The target was a bacterial pyridoxamine 5-phosphate oxidase.

Target sequence: MDRNELIAIFNKRPRIGTLSTANAKGEVNVAVFGSPQMVDENTVVMGIGRNRTMLNLKENPKAVFIVMEPGKTLLDWKGARVYLEVLDMEEAGGFFDTIKEAIGKAAGPQAAAMIRAAIRFRISEVRPLVDPMA

Starting binder sequence: HEESEEEENEREEKRNQRLLAEANKAVEEAAEAAKNGEISQEELELKIIETELKLLKEGGPNGFFLLEFLQHLADEILEEIYGQ

None of these binders was made or assayed, and all structures and binding effects are predictions.

After p.Glu13Gln/p.Phe65His, the binder was predicted to bind far more loosely. Glu13, in its first helix, had formed a salt bridge with target Lys105, while Phe65, in its third, had rested against target Arg13, Ser35, Ala106 and Ala107. The mutant gave up a charge and a hydrophobic ring together, and no reliable complex emerged to apportion the blame.

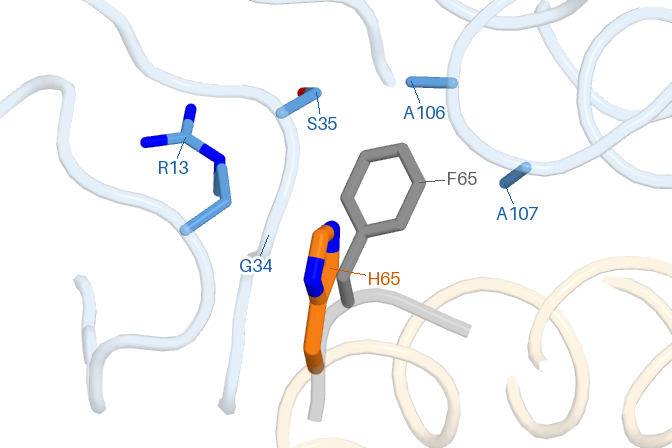
The p.Phe65His swap near target Arg13, Ser35, Ala106 and Ala107, with the old side chain gray, the new one orange and target residues blue. Each close-up shows one of several predicted models, with close polar atoms joined by dashes; the text follows the consensus of the predictions, so the two can differ.

In predicted binding, p.Glu13Asn/p.His72Asp was essentially unchanged. Asn13 traded the salt bridge for a hydrogen bond to target Arg13 and lay against Lys105 and Ala106. In the third helix, His72 had packed against target Ile48, Gly49 and Met114, whereas the shorter Asp72 only grazed that area. Gains and losses may have cancelled, and the starting design remained the incumbent.

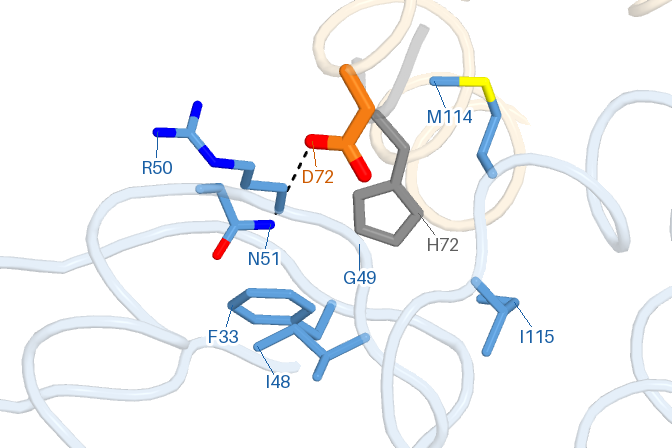
The p.His72Asp swap near target Ile48, Gly49, Arg50, Asn51 and Met114.

With p.Phe65Leu/p.Glu68Tyr, recognition of the target was expected to deteriorate sharply. Glu68, in the third helix, had hydrogen-bonded to the backbone of target Gly34 and Ser35 and to the Ser35 side chain. Tyrosine could hardly mimic that carboxylate, and leucine removed the ring at 65. Either might explain the lack of a dependable pose.

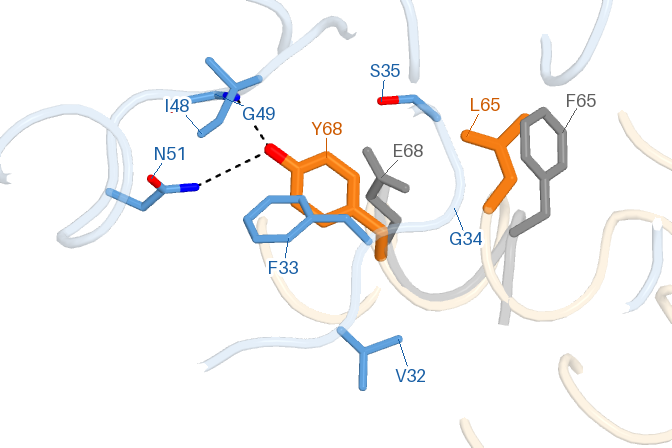
The p.Phe65Leu/p.Glu68Tyr swaps near target Phe33, Gly34 and Ser35.

The p.Ala21Leu/p.Leu66Tyr mutant was predicted to bind more weakly than the incumbent. Ala21, in the first helix, had merely brushed target Gln110, as Leu66, in the third, had brushed Ala107. Both swaps added bulk, perhaps too much, but the modelled complex was too uncertain to tell.

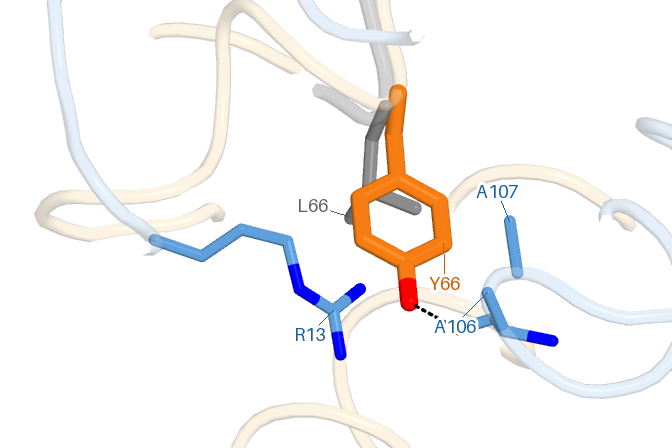
The p.Leu66Tyr swap near target Arg13, Ala106 and Ala107.

The p.Glu68His mutant lost much of its predicted affinity and had no convincing pose. This lone swap showed that changing Glu68 was enough to cause a large setback. A carboxylate can accept several hydrogen bonds at once, and histidine presumably could not satisfy the target's Gly34–Ser35 loop in the same way.

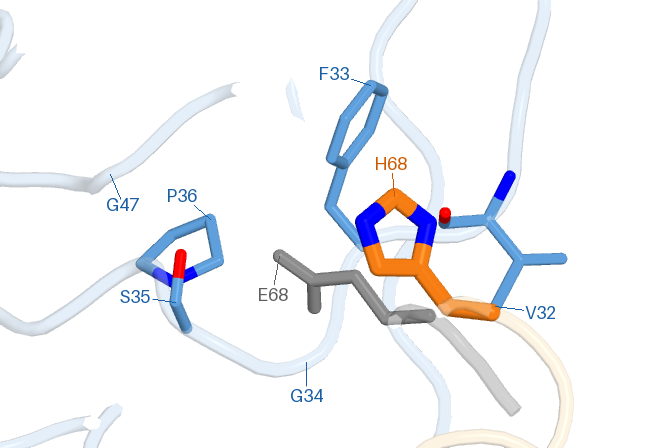
The p.Glu68His swap near target Phe33, Gly34 and Ser35.

After p.Gln71Leu/p.Asp75Trp, the binder was expected to bind about as before. In its third helix, position 71 made no lasting contact with either side chain, and Trp75 only skimmed target Arg50, much as Asp75 had skimmed Arg50 and Asn51. Contacts elsewhere shifted without net benefit. Hydrophobic bulk seemed to offer little at this edge, and the swaps were dropped.

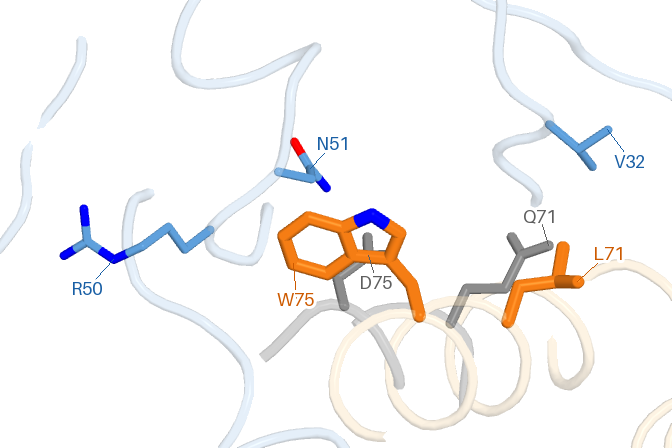
The p.Gln71Leu/p.Asp75Trp swaps near target Val32, Arg50 and Asn51.

In predicted binding, p.Pro61Ile/p.Phe65Ile was severely impaired. Pro61, in a binder loop, had sat against target Pro14. Isoleucine brought a branched side chain to that loop and replaced the flat ring that had met the target at 65. No trustworthy pose remained to separate these effects.

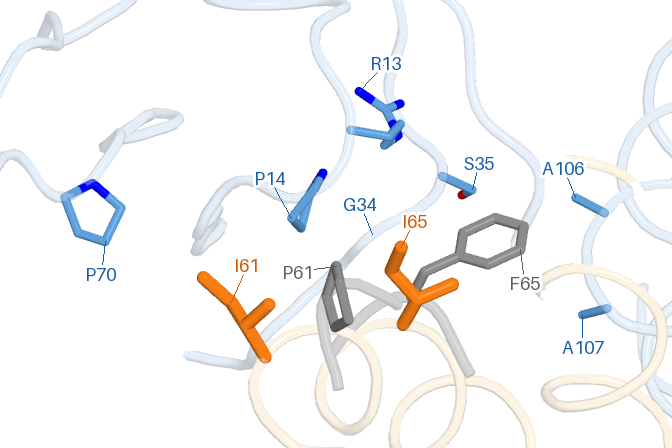
The p.Pro61Ile/p.Phe65Ile swaps near target Arg13, Pro14, Ser35, Ala106 and Ala107.

With p.Glu13Arg/p.Glu68Leu, computed recognition deteriorated greatly, and the binder could not be placed with confidence. Arg13 of the binder put a positive charge where glutamate had paired with target Lys105, while Leu68 had no polar group for the Gly34–Ser35 loop. Given the histidine result, losing Glu68 may have sufficed.

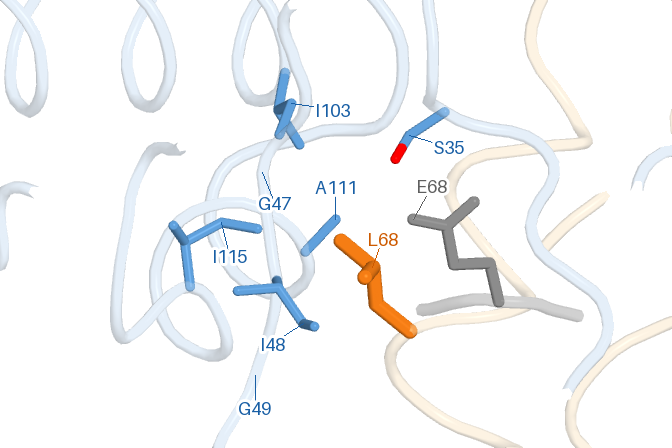
The p.Glu68Leu swap near target Ser35, Gly47, Ile48 and Gly49.

The p.Leu20Phe/p.Asn24Leu mutant was expected to show weaker binding than the incumbent. Along the first helix, Leu20 had contacted target Ala107 and Ala111, and Asn24 had hydrogen-bonded to Gln110. Leucine at 24 could not keep that bond, but without a credible pose its effect could not be told from that of the new ring.

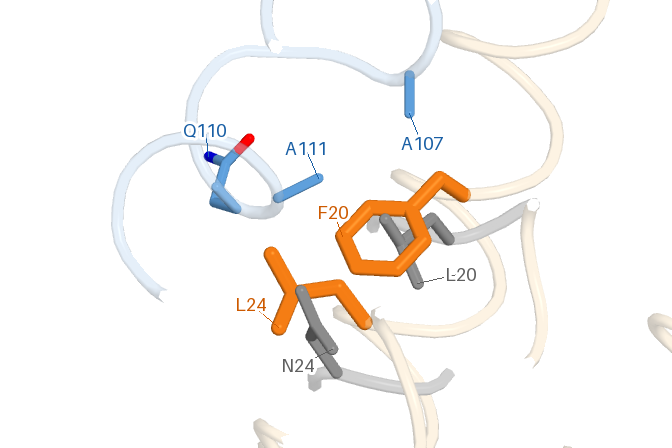
The p.Leu20Phe/p.Asn24Leu swaps near target Ala107, Gln110 and Ala111.

The p.Pro61Ile mutant lost predicted affinity and also lacked a settled pose. Isoleucine may have been too bulky beside target Pro14, or ill suited to the binder's loop. The loss was smaller than with p.Pro61Ile/p.Phe65Ile, suggesting that removing the ring at 65 had done additional harm.

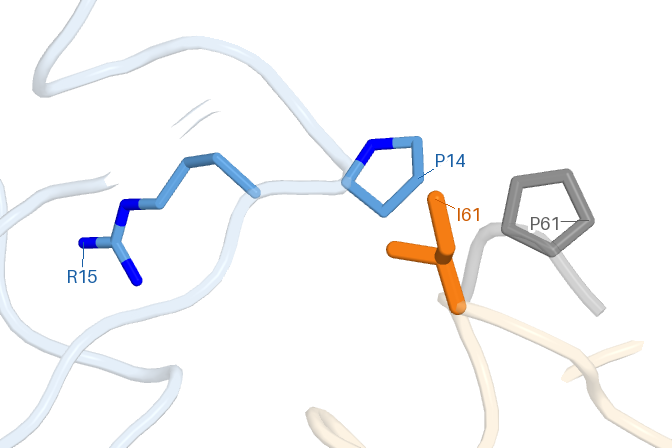
The p.Pro61Ile swap near target Pro14 and Arg15.

After p.Pro61Val/p.Phe64Thr, the binder was predicted to bind more loosely. Valine, like isoleucine, branches close to the backbone, and threonine removed a third-helix ring that had covered target Val32. Both were plausible liabilities, though the uncertain complex singled out neither.

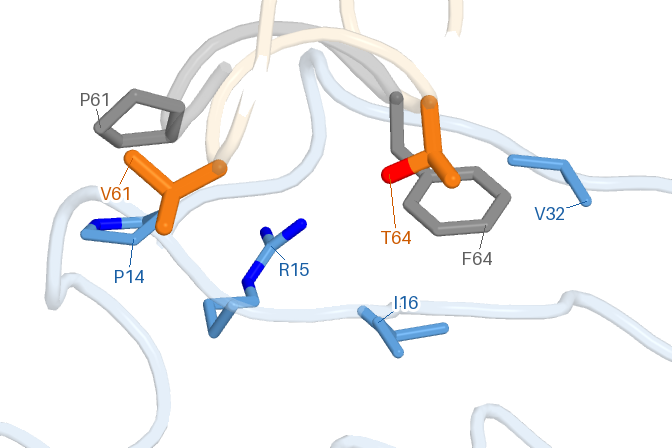
The p.Pro61Val/p.Phe64Thr swaps near target Pro14, Arg15, Ile16 and Val32.

In predicted binding, p.Phe65Tyr/p.His72Phe was improved, and it became the incumbent. Tyr65 preserved the ring and its contacts with target Arg13, Ser35, Ala106 and Ala107. Phe72 kept histidine's partners and also reached target Phe33 and Ile115. A nonpolar ring probably suited this hydrophobic patch better, although neither swap was tried alone.

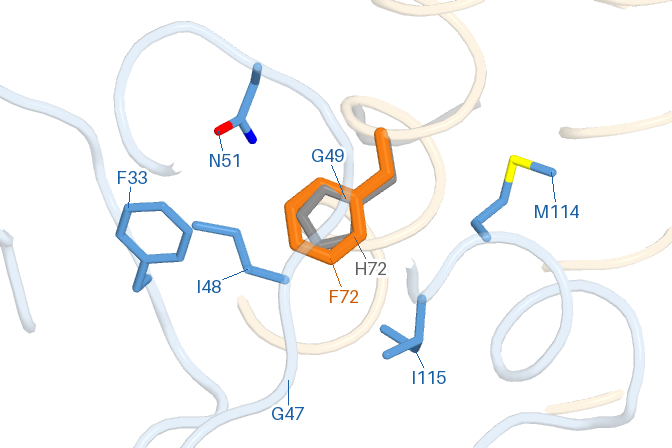
The p.His72Phe swap near target Phe33, Ile48, Gly49, Met114 and Ile115.

With p.Tyr65Glu/p.Glu76Gln, recognition was expected to fall far below that of the new incumbent. Glutamate placed a charge where the ring had packed against the target's helical alanines, and Gln76, in the third helix, could not sustain the salt bridge to target Arg116. No reliable pose showed which mattered more.

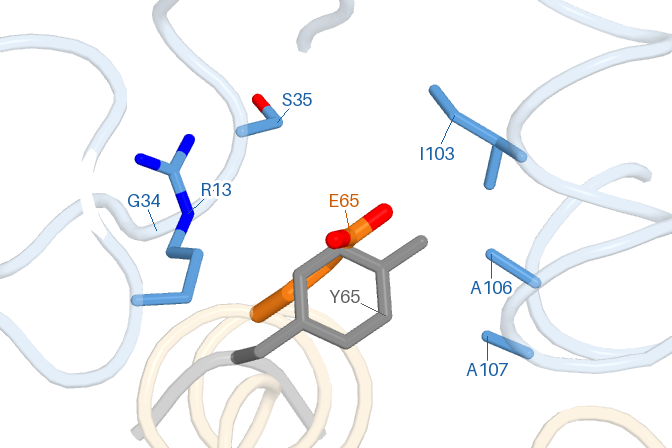
The p.Tyr65Glu swap near target Arg13, Ser35, Ala106 and Ala107.

The p.Asn16Trp/p.Glu68Thr mutant was predicted to bind much more weakly than the incumbent, with no well-defined pose. Tryptophan added a large ring to the first helix where Asn16 had scarcely met target Ala106 and Ala107. Threonine, though polar, was probably too short to replace Glu68 at the Gly34–Ser35 loop.

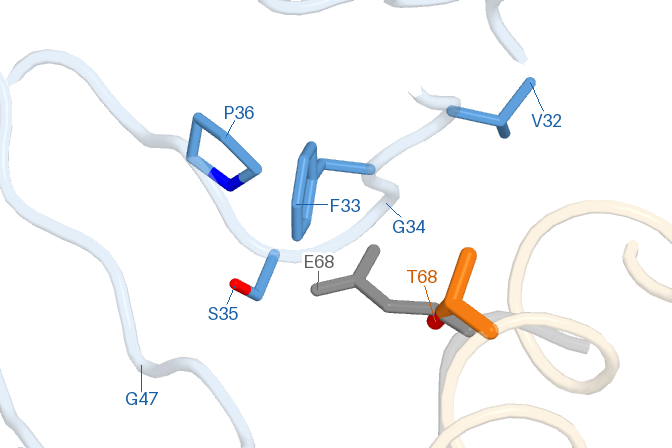
The p.Glu68Thr swap near target Phe33, Gly34 and Ser35.

The p.Glu13Asn/p.Pro61Ala mutant gained predicted affinity and became the incumbent. Asn13 still lay against target Lys105 and Ala106 without the salt bridge, Ala61 retained the contact with Pro14, and binder Asn62 gained a hydrogen bond to target Arg13. Small alanine may have let the loop settle where branched residues could not, but the two swaps shared the credit.

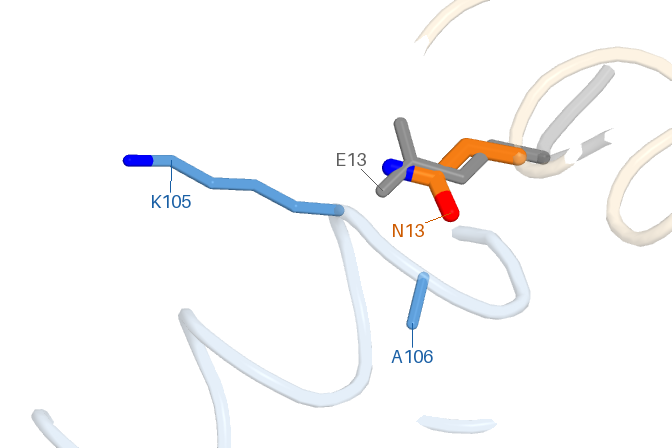
The p.Glu13Asn swap near target Lys105 and Ala106.

After p.Leu20Tyr, the binder was predicted to bind far more tightly, and the swap was kept. Leucine had touched target Ala107 and Ala111, whereas tyrosine lay against Gln110 and Ala111, and binder Leu66 now packed against Ala107. A ring with a polar tip may have suited this partly polar helix surface. Phenylalanine had fared worse, but alongside p.Asn24Leu in an earlier binder, so the hydroxyl's role remained unproven.

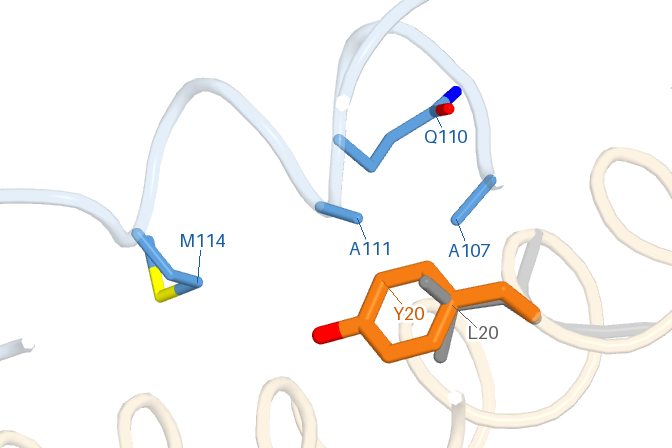
The p.Leu20Tyr swap near target Ala107, Gln110, Ala111 and Met114.

The best design overall carried p.Glu13Asn/p.Leu20Tyr/p.Pro61Ala/p.Phe65Tyr/p.His72Phe. It had a confidently modelled interface and was predicted to bind far better than the starting design.

Final binder sequence: HEESEEEENERENKRNQRLYAEANKAVEEAAEAAKNGEISQEELELKIIETELKLLKEGGANGFYLLEFLQFLADEILEEIYGQ

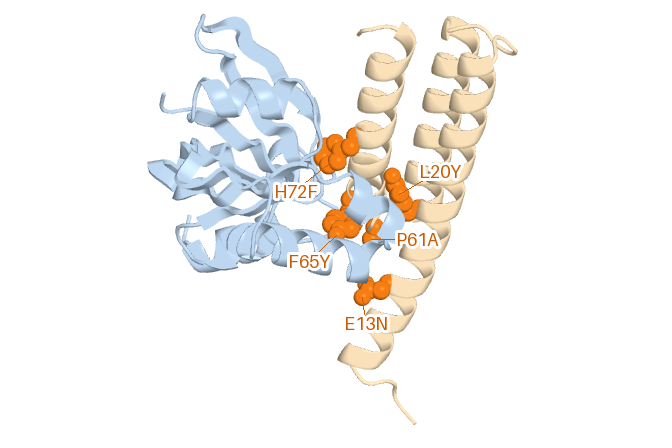
The final complex, with the target pale blue, the binder pale orange and side chains that differ from the start shown as orange spheres.

For this target, the predictions favored a glutamate at binder position 68, hydrogen-bonded to the target's Gly34–Ser35 loop and surrounded by aromatic rings. These were Phe64 against target Val32, tyrosine or phenylalanine at 65 against Arg13, Ser35 and Ala106, Phe69 against Ile103, Ala107, Ala111 and Ile115, and Phe72 against Phe33, Ile48, Met114 and Ile115. Tyrosine at binder position 20, beside target Gln110 and Ala111, gave the clearest single gain, and position 61 did best with alanine or proline. Binder Gln17 and Glu76 kept polar links to the target's Lys105 backbone and Arg116, though their worth was never isolated, while the salt bridge to Lys105 appeared dispensable. The predictions argued against replacing Glu68, losing the six-membered ring at 65 or putting branched residues at 61, and they gave no reward for added hydrophobicity at 71 and 75.